The target was the sulfurtransferase TusA from Burkholderiales.

Target sequence: MTEVHFDQVVEAQNLLCPLPILKAKKALSTMESGQVLKVLTTDPKAMGDFQAFCAQSKNQLLAQRDSGATTEHYIQRR

Starting nanobody, numbered sequentially along the chain: EVQLLESGGGEVQPGGSLRLSCAASGFTFSDYSISWYRQAPGKQREWVSIITRRGSTYYAESVKGRFTISRDNAKNTLYLQMSSLRAEDTAVYYCARAVAPDLIPGNEDEAYWGQGTLVTVKP

This is the structural model for those sequences.
């Protein structure tokens, strides 16, 4: 499994749209530019929601990972 | 070397259908998640769809219900079946693979890209 560096983690499993995005926004607002947030989700909409969120907010979506039950999203704060 | 070659683009009327293909070589295709992106004139490239190495599929809200992603690992080929096409679907469509096998590309700098195939939906 490829390791991706992260500085903080948000647990958003079992939450539905828009809650994972809202939790991620709150966490990012407390982070410094360049720091990486790892977000854990189970909502199948989250894959596309984080793609759209990062495109609009200019936070950089570094990668995503489908780990079966969960999806991981790695976001670098702008 | 990693190569991705898109084909199947063309001109189509609104409401029409096209099937795009992405032929892959230079890597073990079945080990990777593969994505479709598109870029309309004057706009940023946007994510369209992904099929994971395990076969799970995900779609951007703008295409859900109209586009279907699939893969044929025996032929090293990714497909995008597009239906109910609209003028806003006009774009160059790209397939992309992340640099690592267990990851899904999040941005264009961390992925391998094809050269693209143009889809034009006439007004």
């Amino acid at each position: 499994m490829t390791e991706v560096h992260f500085d903080q983690v948000v647990e958003a499993q079992n939450l539905l749209c828009p809650l994972p995005i809202l939790k991620a926004k709150k966490a990012l607002s407390t982070m410094e530019s360049g720091q990486v947030l790892k977000v854990l989700t189970t909502d199948p909409k989250a894959m596309g929601d984080f793609q759209a969120f990062c495109a609009q907010s200019k936070n950089q979506l570094l990668a995503q990972r489908d780990s079966g039950a969960t999806t991981e999203h790695y976001i670098q704060r702008r | 070397e990693v190569q991705l070659l898109e084909s199947g683009g063309g001109e189509v009327q609104p409401g029409g259908s096209l099937r795009l293909s992405c032929a892959a070589s230079g890597f073990t295709f079945s080990d990777y998640s593969i994505s479709w992106y598109r870029q309309a004139p004057g706009k940023q490239r946007e994510w369209v769809s992904i099929i994971t190495r395990r076969g799970s599929t995900y779609y951007a809200e703008s295409v859900k219900g109209r586009f279907t992603i699939s893969r044929d690992n025996a032929k090293n080929t990714l497909y995008l079946q597009m239906s109910s096409l609209r003028a806003e679907d006009t774009a160059v469509y790209y397939c992309a693979r992340a640099v690592a096998p267990d990851l899904i590309p999040g941005n264009e700098d961390e992925a391998y890209w094809g050269q693209g195939t143009l889809v034009t939906v006439k007004p």

All structures and outcomes described here were predicted by computer, and none was measured.

## Mutant 1: Glu108Gly

Glu108Gly, in the binder's CDR3, ranked far higher than the starting design. The glutamate had no stable partner, whereas glycine lay lightly against target strand residues Gln60 and Leu61. Elsewhere, binder Tyr37, Gln44 and Glu61 gained contacts with target Gln51, Lys58 and Lys45, respectively, while CDR2 gave up some of its own. Removing the side chain probably let the loop settle closer to the strand. This mutant became the current lead.

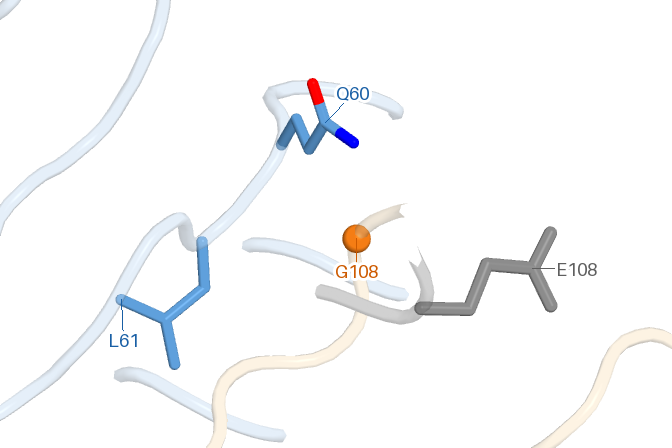
Glu108Gly near target Gln60 and Leu61, with the old binder laid onto the new pose, the old side chain gray, the new orange and target residues blue. Here and below, any dashes link polar atoms that lie close in one sampled model; only those that persist from model to model count as bonds in the text.

## Mutant 2: Pro105Leu

The calculation strongly disfavored Pro105Leu in CDR3. The proline's backbone had formed a hydrogen bond with Gln51 on a target helix. The mutant could not be placed reliably on the target, so its contacts offered no explanation.

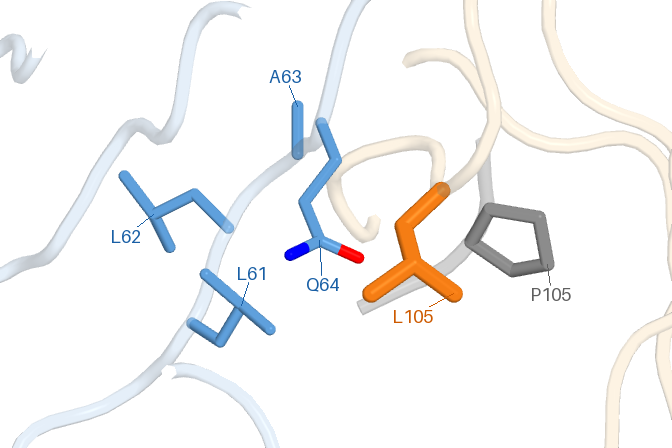
Pro105Leu with target Leu61, Leu62, Ala63 and Gln64.

## Mutant 3: Ile104Asn

Ile104Asn, also in CDR3, scored below the current lead. Isoleucine had rested against target Met47, Gln64 and Arg65. Asparagine kept the first two contacts and the backbone hydrogen bond to Gln64, but no longer reached Arg65. A polar amide probably suited the methionine and the neighboring hydrocarbon stems less well than a branched, nonpolar group.

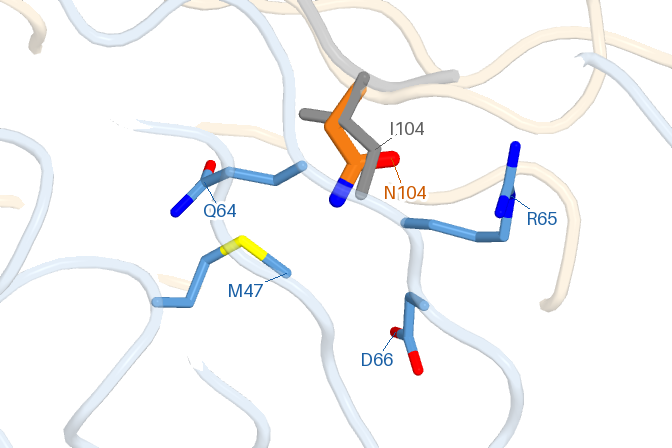
Ile104Asn beside target Met47, Gln64, Arg65 and Asp66.

## Mutant 4: Ile104Glu

At the same position, Ile104Glu ranked far lower than the current lead. No credible binding arrangement emerged. Pressing a carboxylate against target Met47, where isoleucine had sat, would be expected to cost it much of its hydration, which may explain why glutamate fared even worse than uncharged asparagine.

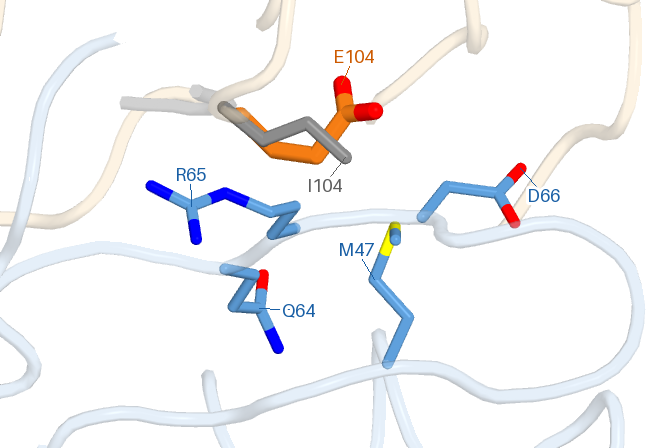
Ile104Glu beside target Met47, Gln64, Arg65 and Asp66.

## Mutant 5: Asn107Ile

The CDR3 substitution Asn107Ile was predicted to be strongly deleterious. Asparagine had nestled against target Leu61 and hydrogen-bonded to its backbone through both main chain and side chain. Isoleucine, whose side chain has no donor, kept only the main-chain bond. The contacts gained by binder Tyr37, Gln44 and Glu61 also disappeared, suggesting that the amide had helped orient the nanobody.

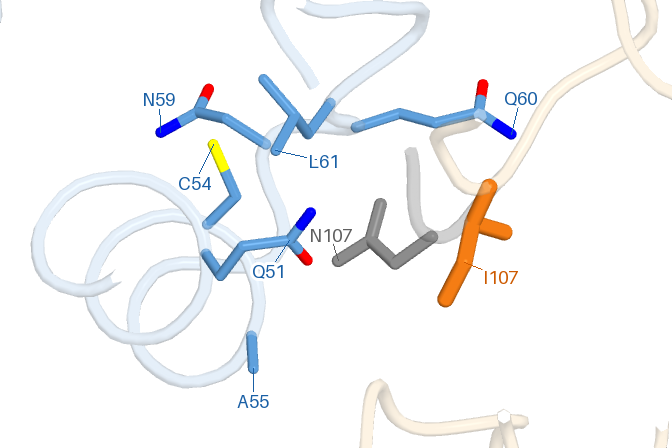
Asn107Ile among target Gln51, Cys54, Ala55, Asn59, Gln60 and Leu61.

## Mutant 6: Tyr58Arg

In CDR2, Tyr58Arg was predicted to be neutral and was not kept. Both side chains lay against target Met47, and arginine replaced tyrosine's hydrogen bond to target Asp66 with a salt bridge. Each offered a carbon surface and a polar tip, so the two may have done equivalent work.

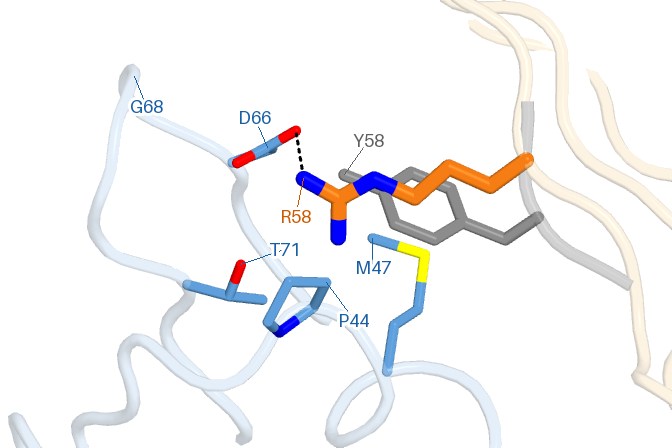
Tyr58Arg with target Pro44, Met47, Asp66, Gly68 and Thr71.

## Mutant 7: Asn107Asp

Asn107Asp ranked worse than the current lead. Aspartate retained both kinds of hydrogen bond to target Leu61 in the model, but lost the close packing, and binder Pro105 lost its bond to target Gln51. Its similar shape probably made it less disruptive than isoleucine, although a charged carboxylate cannot donate hydrogen bonds as an amide does.

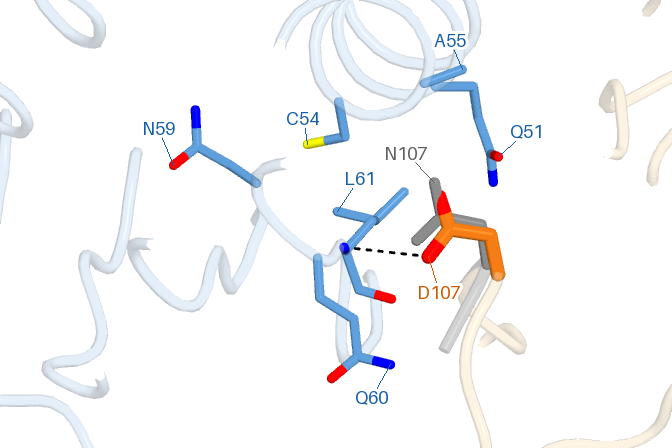
Asn107Asp among target Gln51, Cys54, Ala55, Asn59, Gln60 and Leu61.

## Mutant 8: Pro105Asn

Pro105Asn scored far below the current lead. As with leucine, no dependable complex was obtained. Proline's bond to target Gln51 had used only its backbone, so the ring may have served to shape this particular version of CDR3.

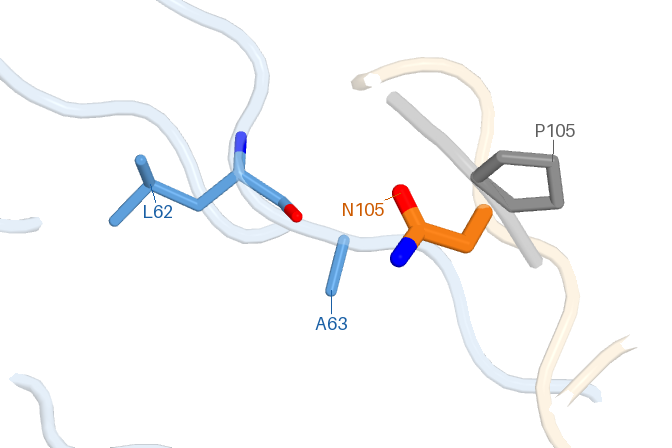
Pro105Asn near target Leu62 and Ala63.

## Mutant 9: Gly108Met

Gly108Met was heavily disfavored by the calculation. Where glycine had only grazed target Gln60 and Leu61, methionine lay firmly against Gln60 and Leu62, so more contact did not mean a better design. Taken with the original glutamate, the result suggested that this position benefited from glycine's small size or its unusual range of backbone angles.

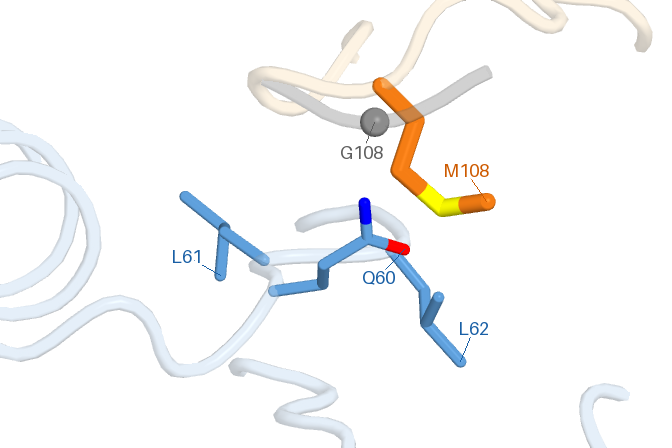
Gly108Met against target Gln60, Leu61 and Leu62.

## Mutant 10: Asp102Ser

With Asp102Ser in CDR3, the design ranked lower than the current lead. Aspartate had contacted target Met1, hydrogen-bonded to the backbone and side chain of Thr2, and formed a salt bridge with Arg65. Serine merely brushed target Thr2, Gln64 and Arg65. It apparently lacked the reach and charge to engage both the target's amino terminus and its strand.

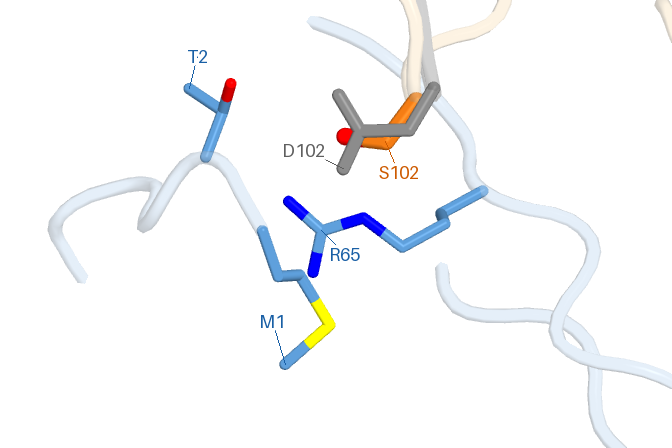
Asp102Ser with target Met1, Thr2 and Arg65.

## Mutant 11: Pro105Phe

Pro105Phe ranked far worse than the current lead. The model found no convincing placement, leaving the fate of the backbone bond to target Gln51 unknown. Aliphatic, polar and aromatic replacements had now all fared badly in this lead, pointing tentatively to loop conformation as the cause.

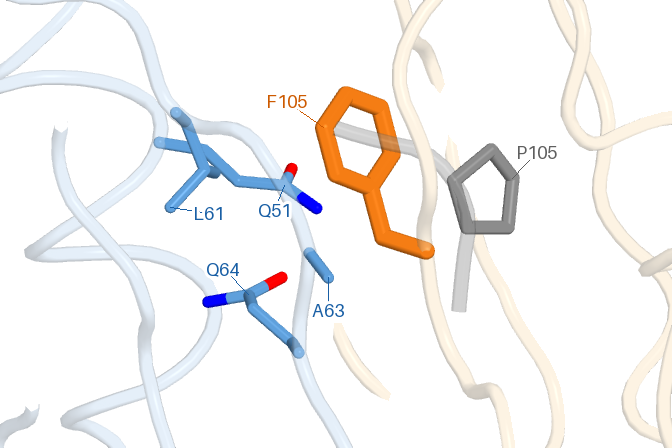
Pro105Phe with target Gln51, Leu61, Ala63 and Gln64.

## Mutant 12: Asp109Pro

Further along CDR3, Asp109Pro scored about level with the current lead and was not carried forward. Aspartate and proline each made only glancing contact with target Gln60, suggesting that the carboxylate contributed little.

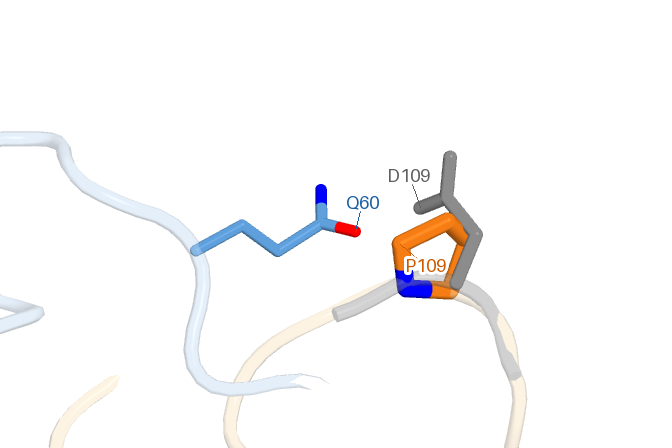
Asp109Pro near target Gln60.

## Mutant 13: Asp109Gly

Asp109Gly was predicted to be beneficial. The residue's light contact moved from target Gln60 to Leu61 and Leu62, and binder Gly106 gained a main-chain hydrogen bond with Leu62. Binder Arg54 bonded to the backbone of target Asp66, although binder Tyr37, Gln44 and Tyr58 lost interactions. Glycine's flexibility, which proline could not supply, probably helped CDR3 pair with the target strand. This mutant became the current lead.

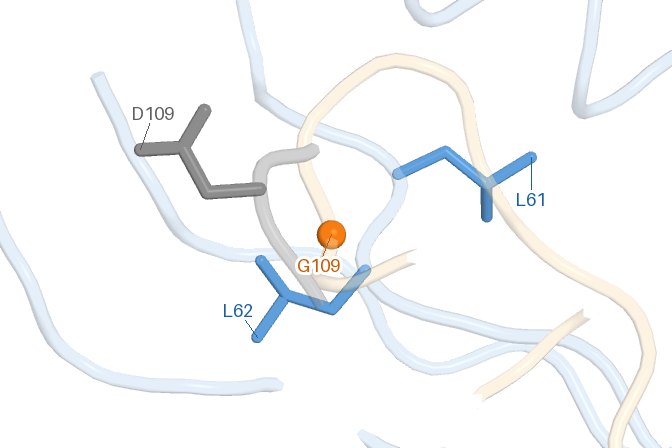
Asp109Gly near target Leu61 and Leu62, with the old binder laid onto the new pose.

## Mutant 14: Ile50Val

The calculation favored Ile50Val in CDR2. Isoleucine had just reached target Met47, whereas valine made no persistent target contact. Around target Asp66, binder Thr52 came back into contact and Tyr58 regained its hydrogen bond, while Arg54 lost a salt bridge. Trimming one carbon may have let these neighbors settle more comfortably, though the contacts did not establish this. The substitution joined the current lead.

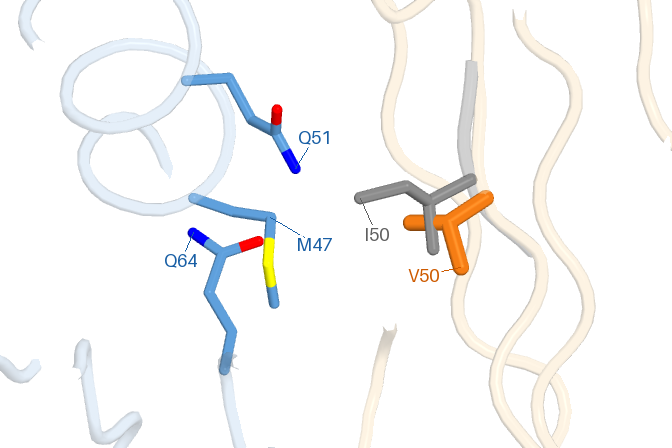
Ile50Val with target Met47, Gln51 and Gln64.

## Mutant 15: Leu103Asp and Gly108Asp

Together, the CDR3 substitutions Leu103Asp and Gly108Asp scored far below the current lead. Leucine had lain against target Val4 and Arg65, and glycine by now shared a backbone hydrogen bond with target Leu61. The mutant yielded no trustworthy complex. Placing a charge against valine or crowding the paired backbones could each have been responsible, but their effects could not be separated.

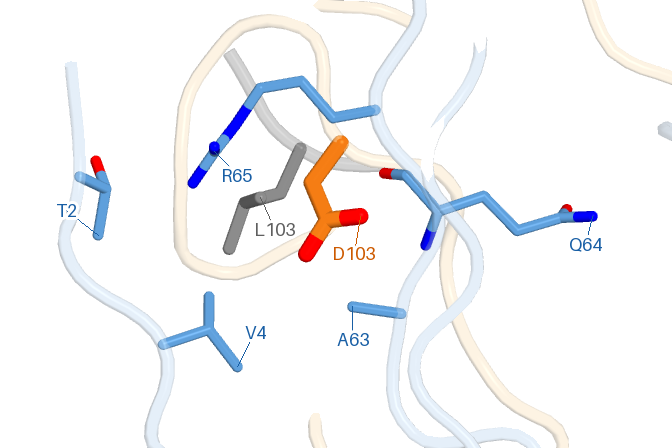
Leu103Asp with target Thr2, Val4, Ala63, Gln64 and Arg65, the mutant laid onto the earlier design's pose.

## Mutant 16: Pro105Leu and Ala111Gly

Combining Pro105Leu with Ala111Gly in CDR3 gave a mutant that ranked higher than the current lead, and both were kept. Leucine, like proline before it, only skimmed target Gln51 and Leu62, and neither residue at 111 had a lasting target contact. Binder Thr52 lost its contact with target Asp66, and binder Gly109 its backbone bond with target Leu61, so the contacts did not explain the gain. Pro105Leu alone had been strongly disfavored in an earlier lead. Gly111, or the intervening Gly109 and Val50, may have changed what the loop could accommodate.

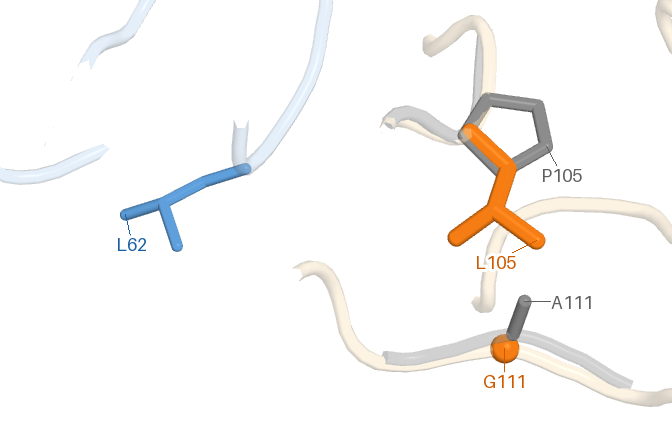
Pro105Leu and Ala111Gly, shown with target Leu62.

## The resulting design

Mutant 16 was the best overall and ranked far higher than the start. It carried Ile50Val, Pro105Leu, Glu108Gly, Asp109Gly and Ala111Gly.

Final sequence: EVQLLESGGGEVQPGGSLRLSCAASGFTFSDYSISWYRQAPGKQREWVSVITRRGSTYYAESVKGRFTISRDNAKNTLYLQMSSLRAEDTAVYYCARAVAPDLILGNGGEGYWGQGTLVTVKP

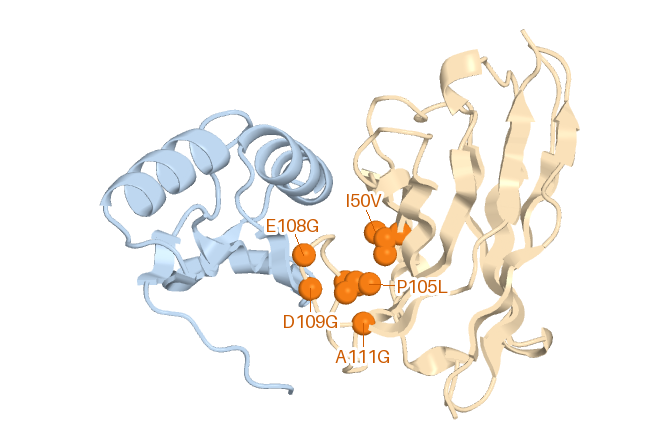
The whole final complex, with the target pale blue, the binder pale orange and side chains that differ from the start as orange spheres.

The predictions favored a CDR3 running along the target strand from Gln60 to Asp66, with main-chain hydrogen bonds from binder Ile104 to target Gln64, Gly106 to Leu62, and Asn107 and Gly108 to Leu61. Around this pairing, they favored an acidic side chain at binder position 102 for target Thr2 and Arg65, a nonpolar one at 104 for Met47, and probably another at 103 for Val4 and Ala63. Asparagine was preferred at 107, although its side-chain bond was not evident in the final complex. Glycine ranked best at 108 and 109.

Outside CDR3, binder Trp47, which was never varied, covered target Gly48 and Gln51, and binder Gln44 hydrogen-bonded to target Lys58. Binder position 58 accepted tyrosine or arginine against target Met47, and valine was preferred to isoleucine at 50.

The calculation argued against polar or charged residues at 104, loss of the carboxylate at 102 or the amide at 107, and long side chains at 108. Replacing Pro105 was favored only alongside other substitutions, so a choice there is best judged together with the rest of the loop.